# Designing a minibinder against bacterial ferredoxin:thioredoxin reductase

Target, ferredoxin:thioredoxin reductase: MPSEKSLELIRKYVDKYLGKTGTFTHPEPEVTEAVVQGLAAHVDTLGKPLCPCRFYPDKQEEITRRTWICPCDDMQQYKYCHCMLFVSEGGLPITEYLPEDHDGRQSYGDVADPSPDKAPRCKRGK

Starting binder: NIKFYSMFEIPVEIKGRPEAFMVFITENDIAIVISSHPRIPKKVIEEMRKRGYEPVNSKNKFKKIQ

The predicted pose of the binder on its target:
């Protein structure tokens, strides 16, 4: 189980980032809590909040890059959250800025950014 | 806040790619599955059933069968 220190850090980060981005948490709060717990567990074991929703052949090697360190590159570039931690008001991940052939568009359709004037200010992907 | 008793990963292969589903067991006989995939694969459902859990009307939740 994650430490109380890491849980507190992740909860504070999530609250701040929701406000910064104008995104919402999952409509089922147990899902949000599970993602928070997964991020906190990775802070405890790896020293960084590696995304809990992906497979990594070597987590220690993965954290040498920032690709999947929350908020991950896809979240910063496309406002798209793989874990459904930072989602639209309707509870689906924002897909508006994803490239047309991205799996997220096929999975969720076109999901508009509820706060396009808030960070990150994204452009439609190539 | 919901208290979680355990967490583990279920590795699967989807279209030739390794994927993982992280599972959290809660105090209320509910298991939460998180993943970047919109659907829970049959293999994950089977693994959850071996542990006594059935899917409910939510992508991410399983309920203990008693």
């Amino acid at each position: 189980m994650p430490s109380e220190k890491s849980l507190e850090l992740i909860r504070k980060y999530v609250d701040k980032y929701l406000g910064k981005t104008g995104t919402f948490t999952h409509p089922e709060p147990e899902v949000t809590e599970a993602v928070v717990q997964g991020l906190a567990a990775h802070v405890d074991t790896l020293g960084k909040p590696l995304c809990p929703c992906r497979f990594y052949p070597d987590k220690q090697e993965e954290i040498t890059r920032r690709t999947w360190i929350c908020p991950c590159d896809d979240m910063q570039q496309y406002k798209y959250c793989h874990c459904m931690l930072f989602v639209s008001e309707g509870g689906l991940p924002i897909t508006e800025y994803l490239p047309e052939d991205h799996d997220g568009r096929q999975s969720y359709g076109d999901v508009a950014d509820p706060s396009p004037d808030k960070a990150p200010r994204c452009k439609r992907g190539k | 806040n919901i208290k979680f008793y355990s967490m583990f990963e279920i590795p699967v292969e989807i279209k030739g790619r390794p994927e993982a589903f992280m599972v959290f067991i809660t105090e209320n006989d509910i298991a939460i599955v998180i993943s970047s995939h919109p659907r829970i694969p049959k293999k994950v459902i089977e693994e959850m059933r071996k542990r006594g859990y059935e899917p409910v009307n939510s992508k991410n939740k399983f309920k203990k069968i008693q």

All structures and binding effects here are model predictions, not experimental findings.

## The third strand and the chain ends

Design 1 applies p.Ile34Thr to the starting binder, the initial template. Ile34, on the binder's third strand, rests against target Ala34, Val35, Pro52 and Cys53. The predicted hold is about the same, and the template stands. Threonine keeps only target Ala34 and Val35, suggesting that a smaller branched side chain suffices.

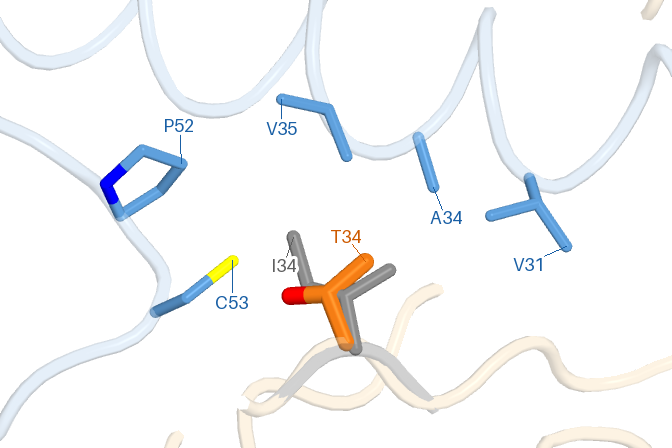
The p.Ile34Thr change (old side chain gray, new orange) beside target Val31, Ala34, Val35, Pro52 and Cys53 (blue). Here and below, any dashes link polar atoms that lie close in one sampled model; the text counts only contacts that most of the models share.

Design 2, p.Asn1His, replaces a terminal residue that only grazes target Arg11 and Glu33. One would expect this variant to bind more tightly, and it becomes the template. His1 hydrogen-bonds to target Arg11 and lies against it, probably because its ring offers both an acceptor and a flat surface.

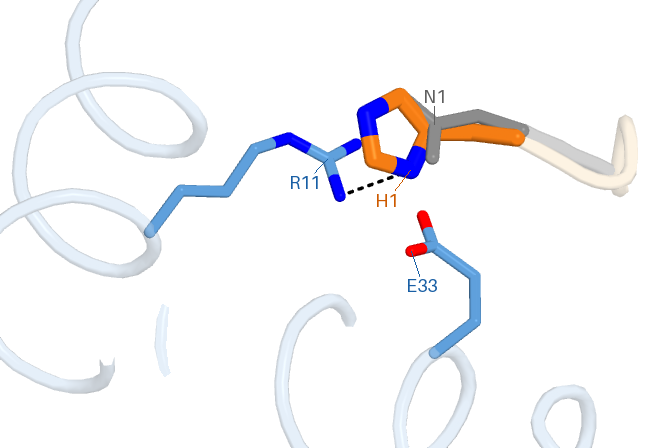
The p.Asn1His change beside target Arg11 and Glu33.

Design 3 combines p.Ile34Met, p.Asn60Phe and p.Lys61Thr. Binder Ile34 covers the patch around target Val35, Asn60 brushes target Val31, and Lys61 forms salt bridges with target Glu28 and Glu30. Following these changes, the binder is predicted to bind far more weakly, and they are dropped. The model cannot place it reliably. Lost charge pairing or crowding may contribute, but no single change can be blamed.

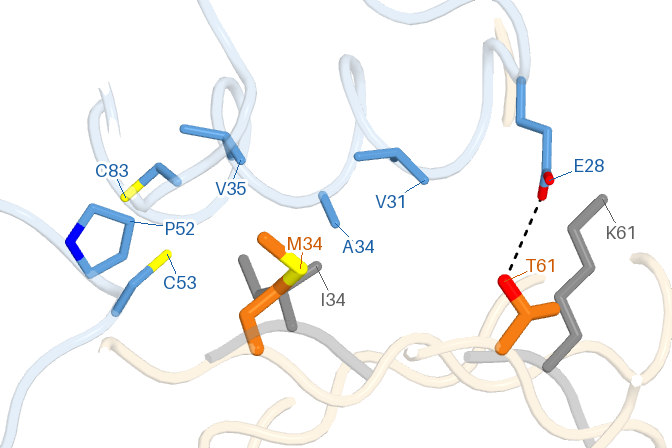
The p.Ile34Met and p.Lys61Thr changes, with target residues including Glu28, Val35 and Pro52.

Design 4 makes p.Asn60His, in a loop where asparagine hardly reaches target Val31. This variant is modelled as a stronger binder than the template and replaces it. His60 settles against target Val31, so the ring plausibly fills space that asparagine leaves empty.

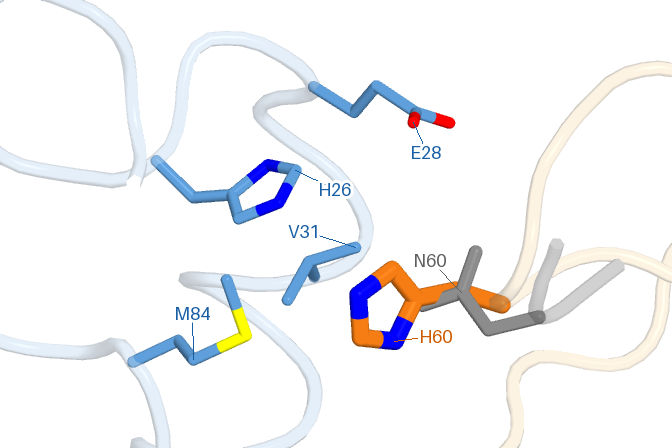
The p.Asn60His change among target His26, Glu28, Val31 and Met84.

Design 5 introduces p.Tyr5Lys on the first strand, where tyrosine skims target Met1. The computed verdict is improvement, and the change is kept. Lysine makes equally little contact. Elsewhere, binder His60 gains a hydrogen bond to target His26, while binder Glu9 loses its salt bridge with target Lys59. These contacts do not clearly explain the gain.

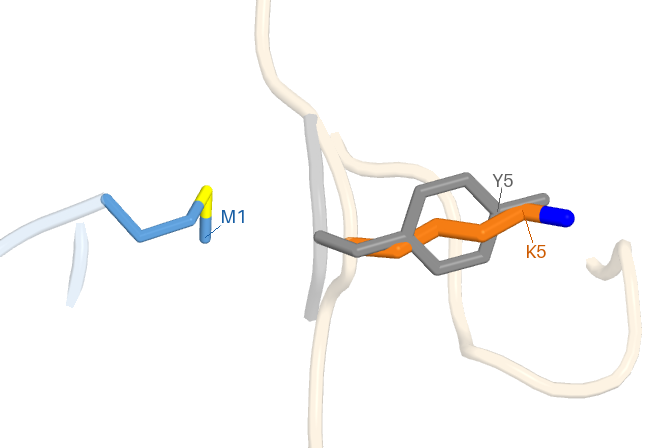
The p.Tyr5Lys change near target Met1.

## The sheet against the target helix

Design 6, p.Ile32Ala, shortens a third-strand side chain lying on target Glu30, Val31 and Ala34. The predicted hold is far looser, so isoleucine stays. Alanine reaches only target Glu30, and binder His60 loses its bond to target His26. The lone methyl group probably leaves a hollow over nonpolar helix surface.

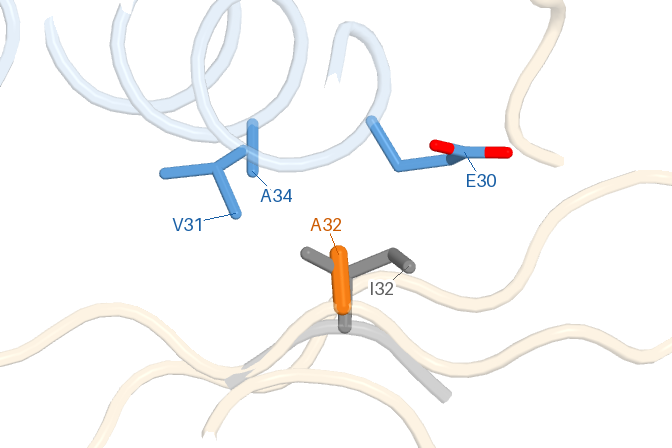
The p.Ile32Ala change against target Glu30, Val31 and Ala34.

Design 7 joins p.Ser6Ile, p.Pro18Leu and p.Phe24Ile. Binder Ser6 grazes target Met1, Pro18 meets target Phe55, and Phe24 covers target Ala34, Gln37 and Gly38. One would expect much weaker binding, and the template is unchanged. The binder shifts: Ile6 has no lasting partner, Leu18 still meets target Phe55, and Ile24 sits on target Glu30 and Ala34. Binder Ser36 gains hydrogen bonding to target His82, but binder His1 leaves target Arg11. Losing the aromatic ring may unseat the sheet, although that change is not isolated.

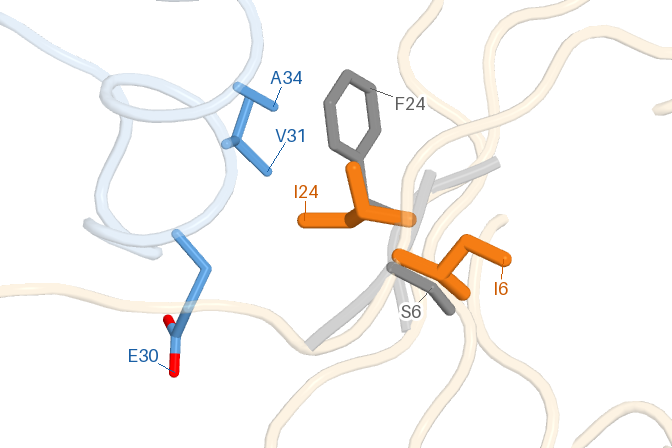
The p.Phe24Ile and p.Ser6Ile changes, old binder overlaid on the new pose, with target Glu30, Val31 and Ala34.

Design 8, p.Lys61Ser, removes the fifth-strand lysine paired with target Glu28 and Glu30. Following this change, the binder is predicted to bind more weakly, so lysine remains. Serine only brushes target Glu28, presumably lacking the reach and positive charge that suit this acidic patch.

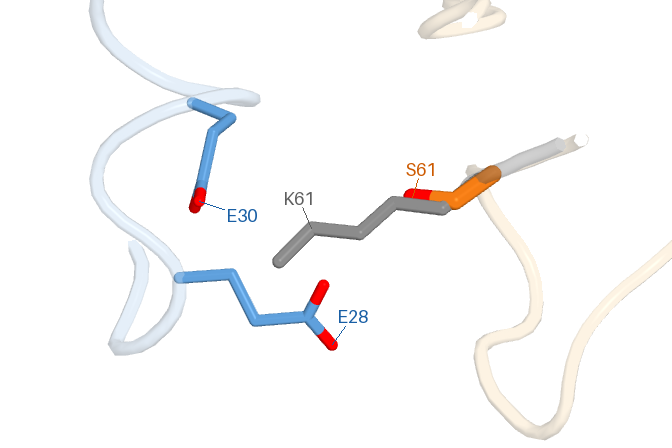
The p.Lys61Ser change facing target Glu28 and Glu30.

## The second strand and the loops

Design 9 makes p.Ala20Ser, where the second strand rests on target Phe55. The variant is a stronger predicted binder and becomes the template. Serine keeps that contact. Binder Glu9 regains target Lys59, binder Met22 meets target His42, and binder Ser36 trades a backbone hydrogen bond with target Cys53 for one with Tyr108. Other contacts lapse, so the gain may reflect a general resettling.

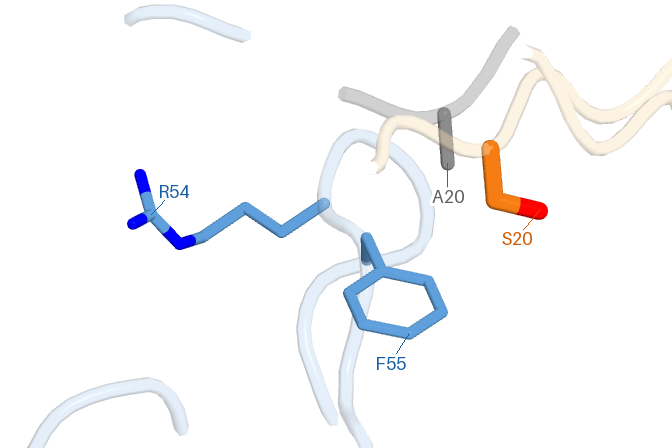
The p.Ala20Ser change beside target Arg54 and Phe55.

Design 10, p.His60Asn, reverts a histidine that now hydrogen-bonds to target Glu28 and leans on target Val31. The predicted verdict is impairment, and histidine stays. Asparagine scarcely reaches that valine, and binder Ser20 loses target Phe55. As in design 4, the ring appears to fit better.

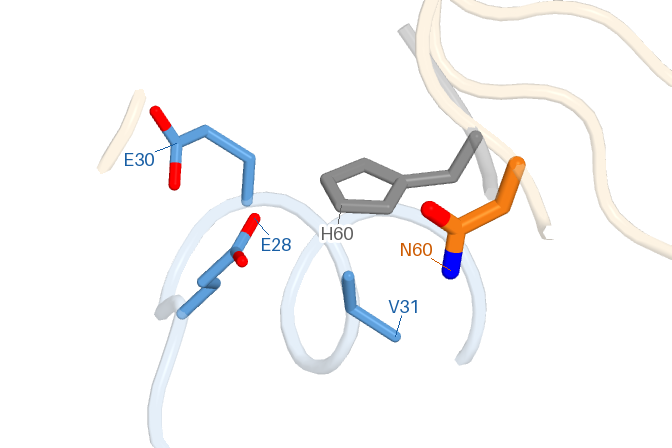
The p.His60Asn change near target Glu28, Glu30 and Val31.

Design 11, p.Pro38Ser, alters a loop proline touching target Ser107 and Tyr108. The modelled hold is neither clearly tighter nor looser, so the template stands. Serine retains only target Tyr108, suggesting that the other contact contributes little.

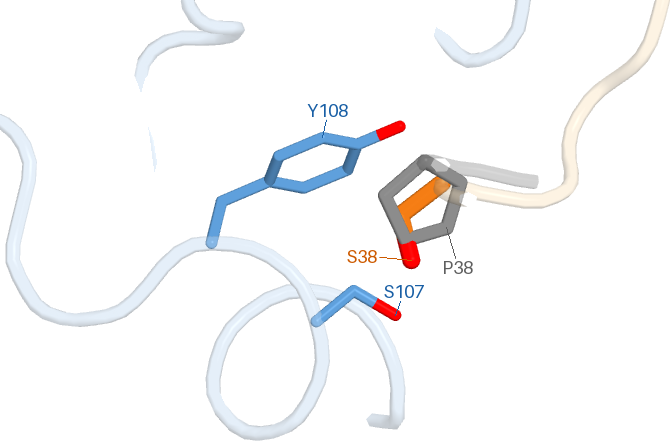
The p.Pro38Ser change beside target Ser107 and Tyr108.

Design 12 makes p.Lys59Arg at a binder loop position with no consistent target partner. One would expect about equally tight binding, and the change is not adopted. Arginine skims target Met84, Leu92 and Tyr108, probably too lightly to matter.

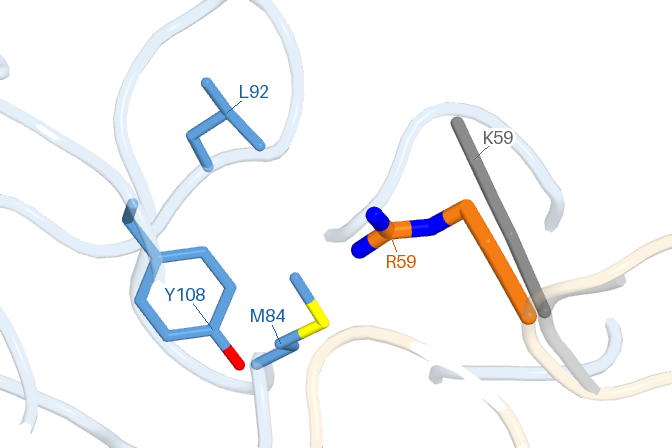
The binder's p.Lys59Arg change near target Met84, Leu92 and Tyr108.

Design 13 combines p.Ile2Thr, p.Phe24Thr and p.Pro38Leu. Binder Ile2 lies on target Pro29, Glu30 and Glu33, Phe24 on target Ala34, Gln37 and Gly38, and Pro38 on target Ser107 and Tyr108. Following these changes, predicted binding is far weaker, and none is kept. Thr2 merely grazes target Glu30, Thr24 keeps only target Ala34, and Leu38 only target Tyr108. Reduced cover of the helix is a likely cause, though the changes cannot be separated.

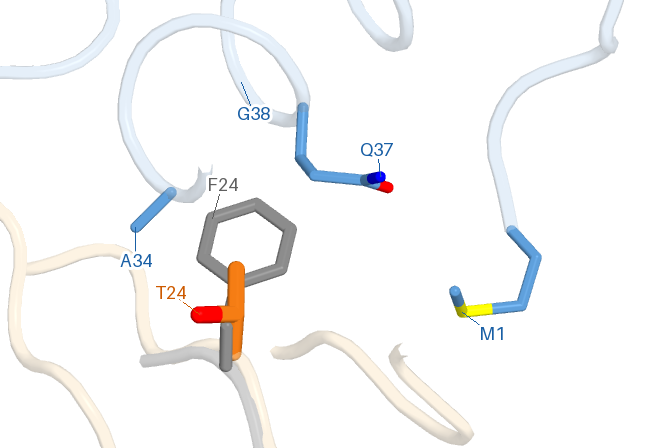
The p.Phe24Thr change with target Met1, Ala34, Gln37 and Gly38.

Design 14 combines p.Ile2Pro, p.Pro11Ile and p.Pro18Lys. Binder Ile2 touches target Pro29, Glu30 and Glu33, Pro11 has no stable partner, and Pro18 meets target Phe55. This variant is computed to be a stronger binder and becomes the template. Binder Pro2 and Lys18 preserve their predecessors' contacts, while Ile11 newly reaches target Phe55. Added nonpolar cover there may outweigh losses such as the binder's Glu9 salt bridge, but the credit belongs to the set.

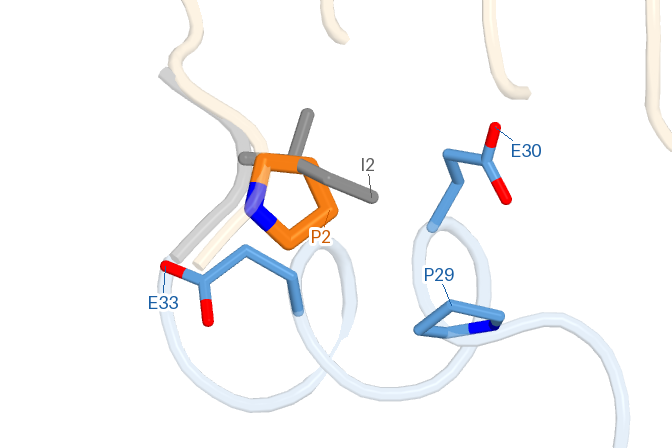
The p.Ile2Pro change against target Pro29, Glu30 and Glu33.

Design 15, p.Pro38Tyr, returns to the proline on target Ser107 and Tyr108. The predicted verdict is essentially no change, and proline stays. Tyrosine touches target Leu92 and Tyr108, but binder Ser36 loses its hydrogen bond to the latter, so the effects may cancel.

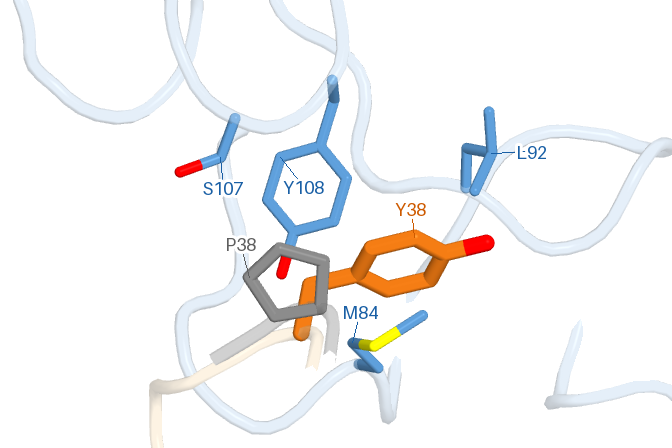
The p.Pro38Tyr change among target Met84, Leu92, Ser107 and Tyr108.

## The sheet and its margins

Design 16, p.Phe24Leu, replaces the ring now resting on target Ala34 and Gln37. The predicted hold is looser, so phenylalanine remains. Leucine touches target Glu30, Val31 and Ala34, while binder Met7, Met22 and His60 lose contacts. Hydrophobicity alone seems insufficient, and the flat ring may help seat the whole sheet.

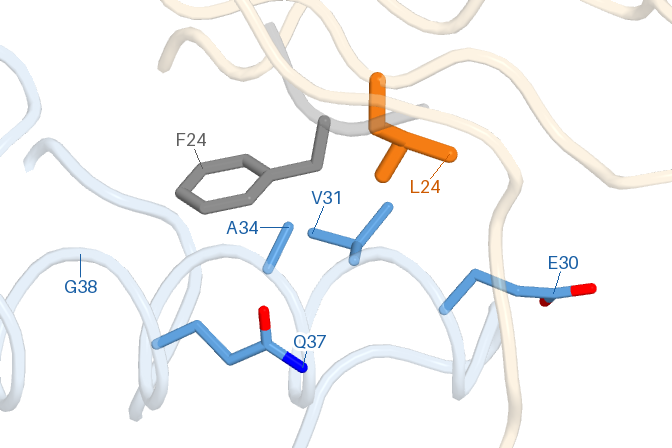
The p.Phe24Leu change along target Glu30, Val31, Ala34, Gln37 and Gly38.

Design 17 makes p.Ser6Gly, where the first strand brushes target Met1. One would expect weaker binding, and serine is retained. Glycine makes the same faint contact, while binder Ser58 replaces binder His60 in hydrogen-bonding to target Glu28. The local contacts explain little, though glycine's flexibility may loosen the strand.

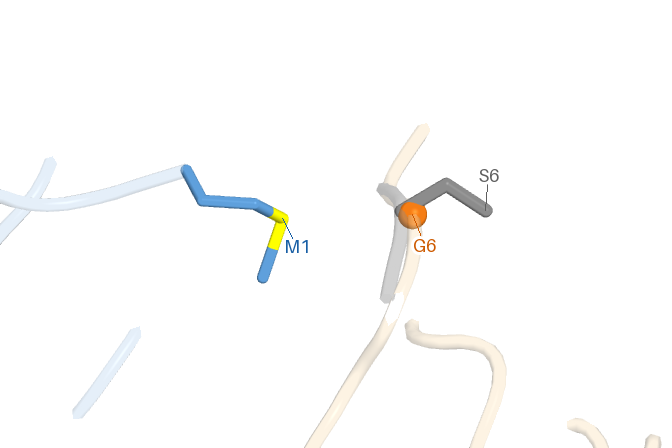
The p.Ser6Gly change near target Met1.

Design 18 joins p.Ser20Ala, p.Pro38Tyr and p.Lys59Arg. Binder Ser20 touches target Phe55, Pro38 meets target Ser107 and Tyr108, and binder Lys59 has no regular partner. Following these changes, the binder is predicted to bind about as strongly as before, and the template stands. Ala20 keeps target Phe55, Tyr38 meets target Leu92 and Tyr108, and Arg59 stays unengaged. Binder Glu9 regains its salt bridge. Serine's earlier advantage may depend on context or be offset here.

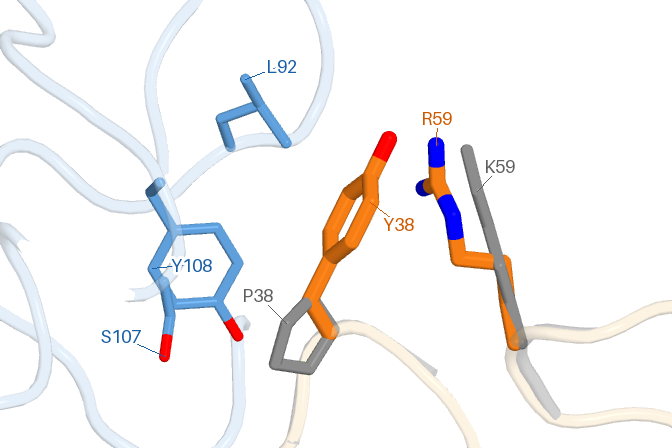
The p.Pro38Tyr and p.Lys59Arg changes with target Leu92, Ser107 and Tyr108.

## The whole interface

Design 14 is the best overall, carrying p.Asn1His, p.Ile2Pro, p.Tyr5Lys, p.Pro11Ile, p.Pro18Lys, p.Ala20Ser and p.Asn60His. It is predicted to bind far better than the start, through a confidently modelled interface.

Final binder: HPKFKSMFEIIVEIKGRKESFMVFITENDIAIVISSHPRIPKKVIEEMRKRGYEPVNSKHKFKKIQ

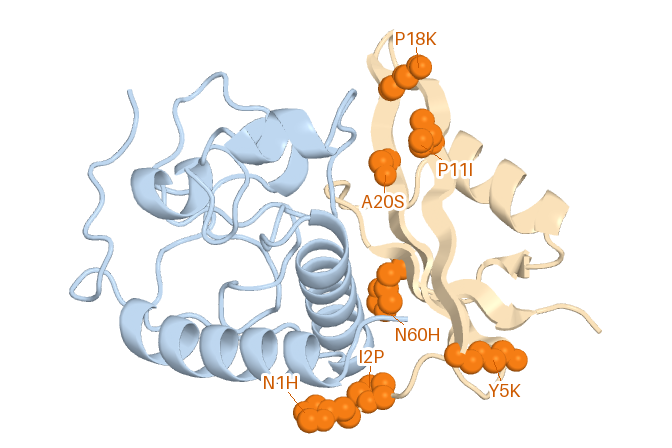
The final complex, target pale blue and binder pale orange, with side chains that differ from the start as orange spheres.

The predictions favor substantial nonpolar cover of the target helix around Ala34, with an aromatic ring at binder position 24 and isoleucine at 32. Beside it, they favor a long positive side chain at binder position 61 for target Glu28, and histidine at 60 for target Glu28 and Val31. Histidine at binder position 1 suits target Arg11.

Binder Pro2, Ile11 and Lys18 are favored as a group, the latter pair meeting target Phe55, while binder Lys5 and Ser20 are favored for less certain reasons. Binder position 34 tolerates threonine, 38 serine or tyrosine, and 59 arginine. The predictions argue against shrinking binder residue 32, removing the ring at 24 or 60, losing the charge at 61, and placing glycine at 6.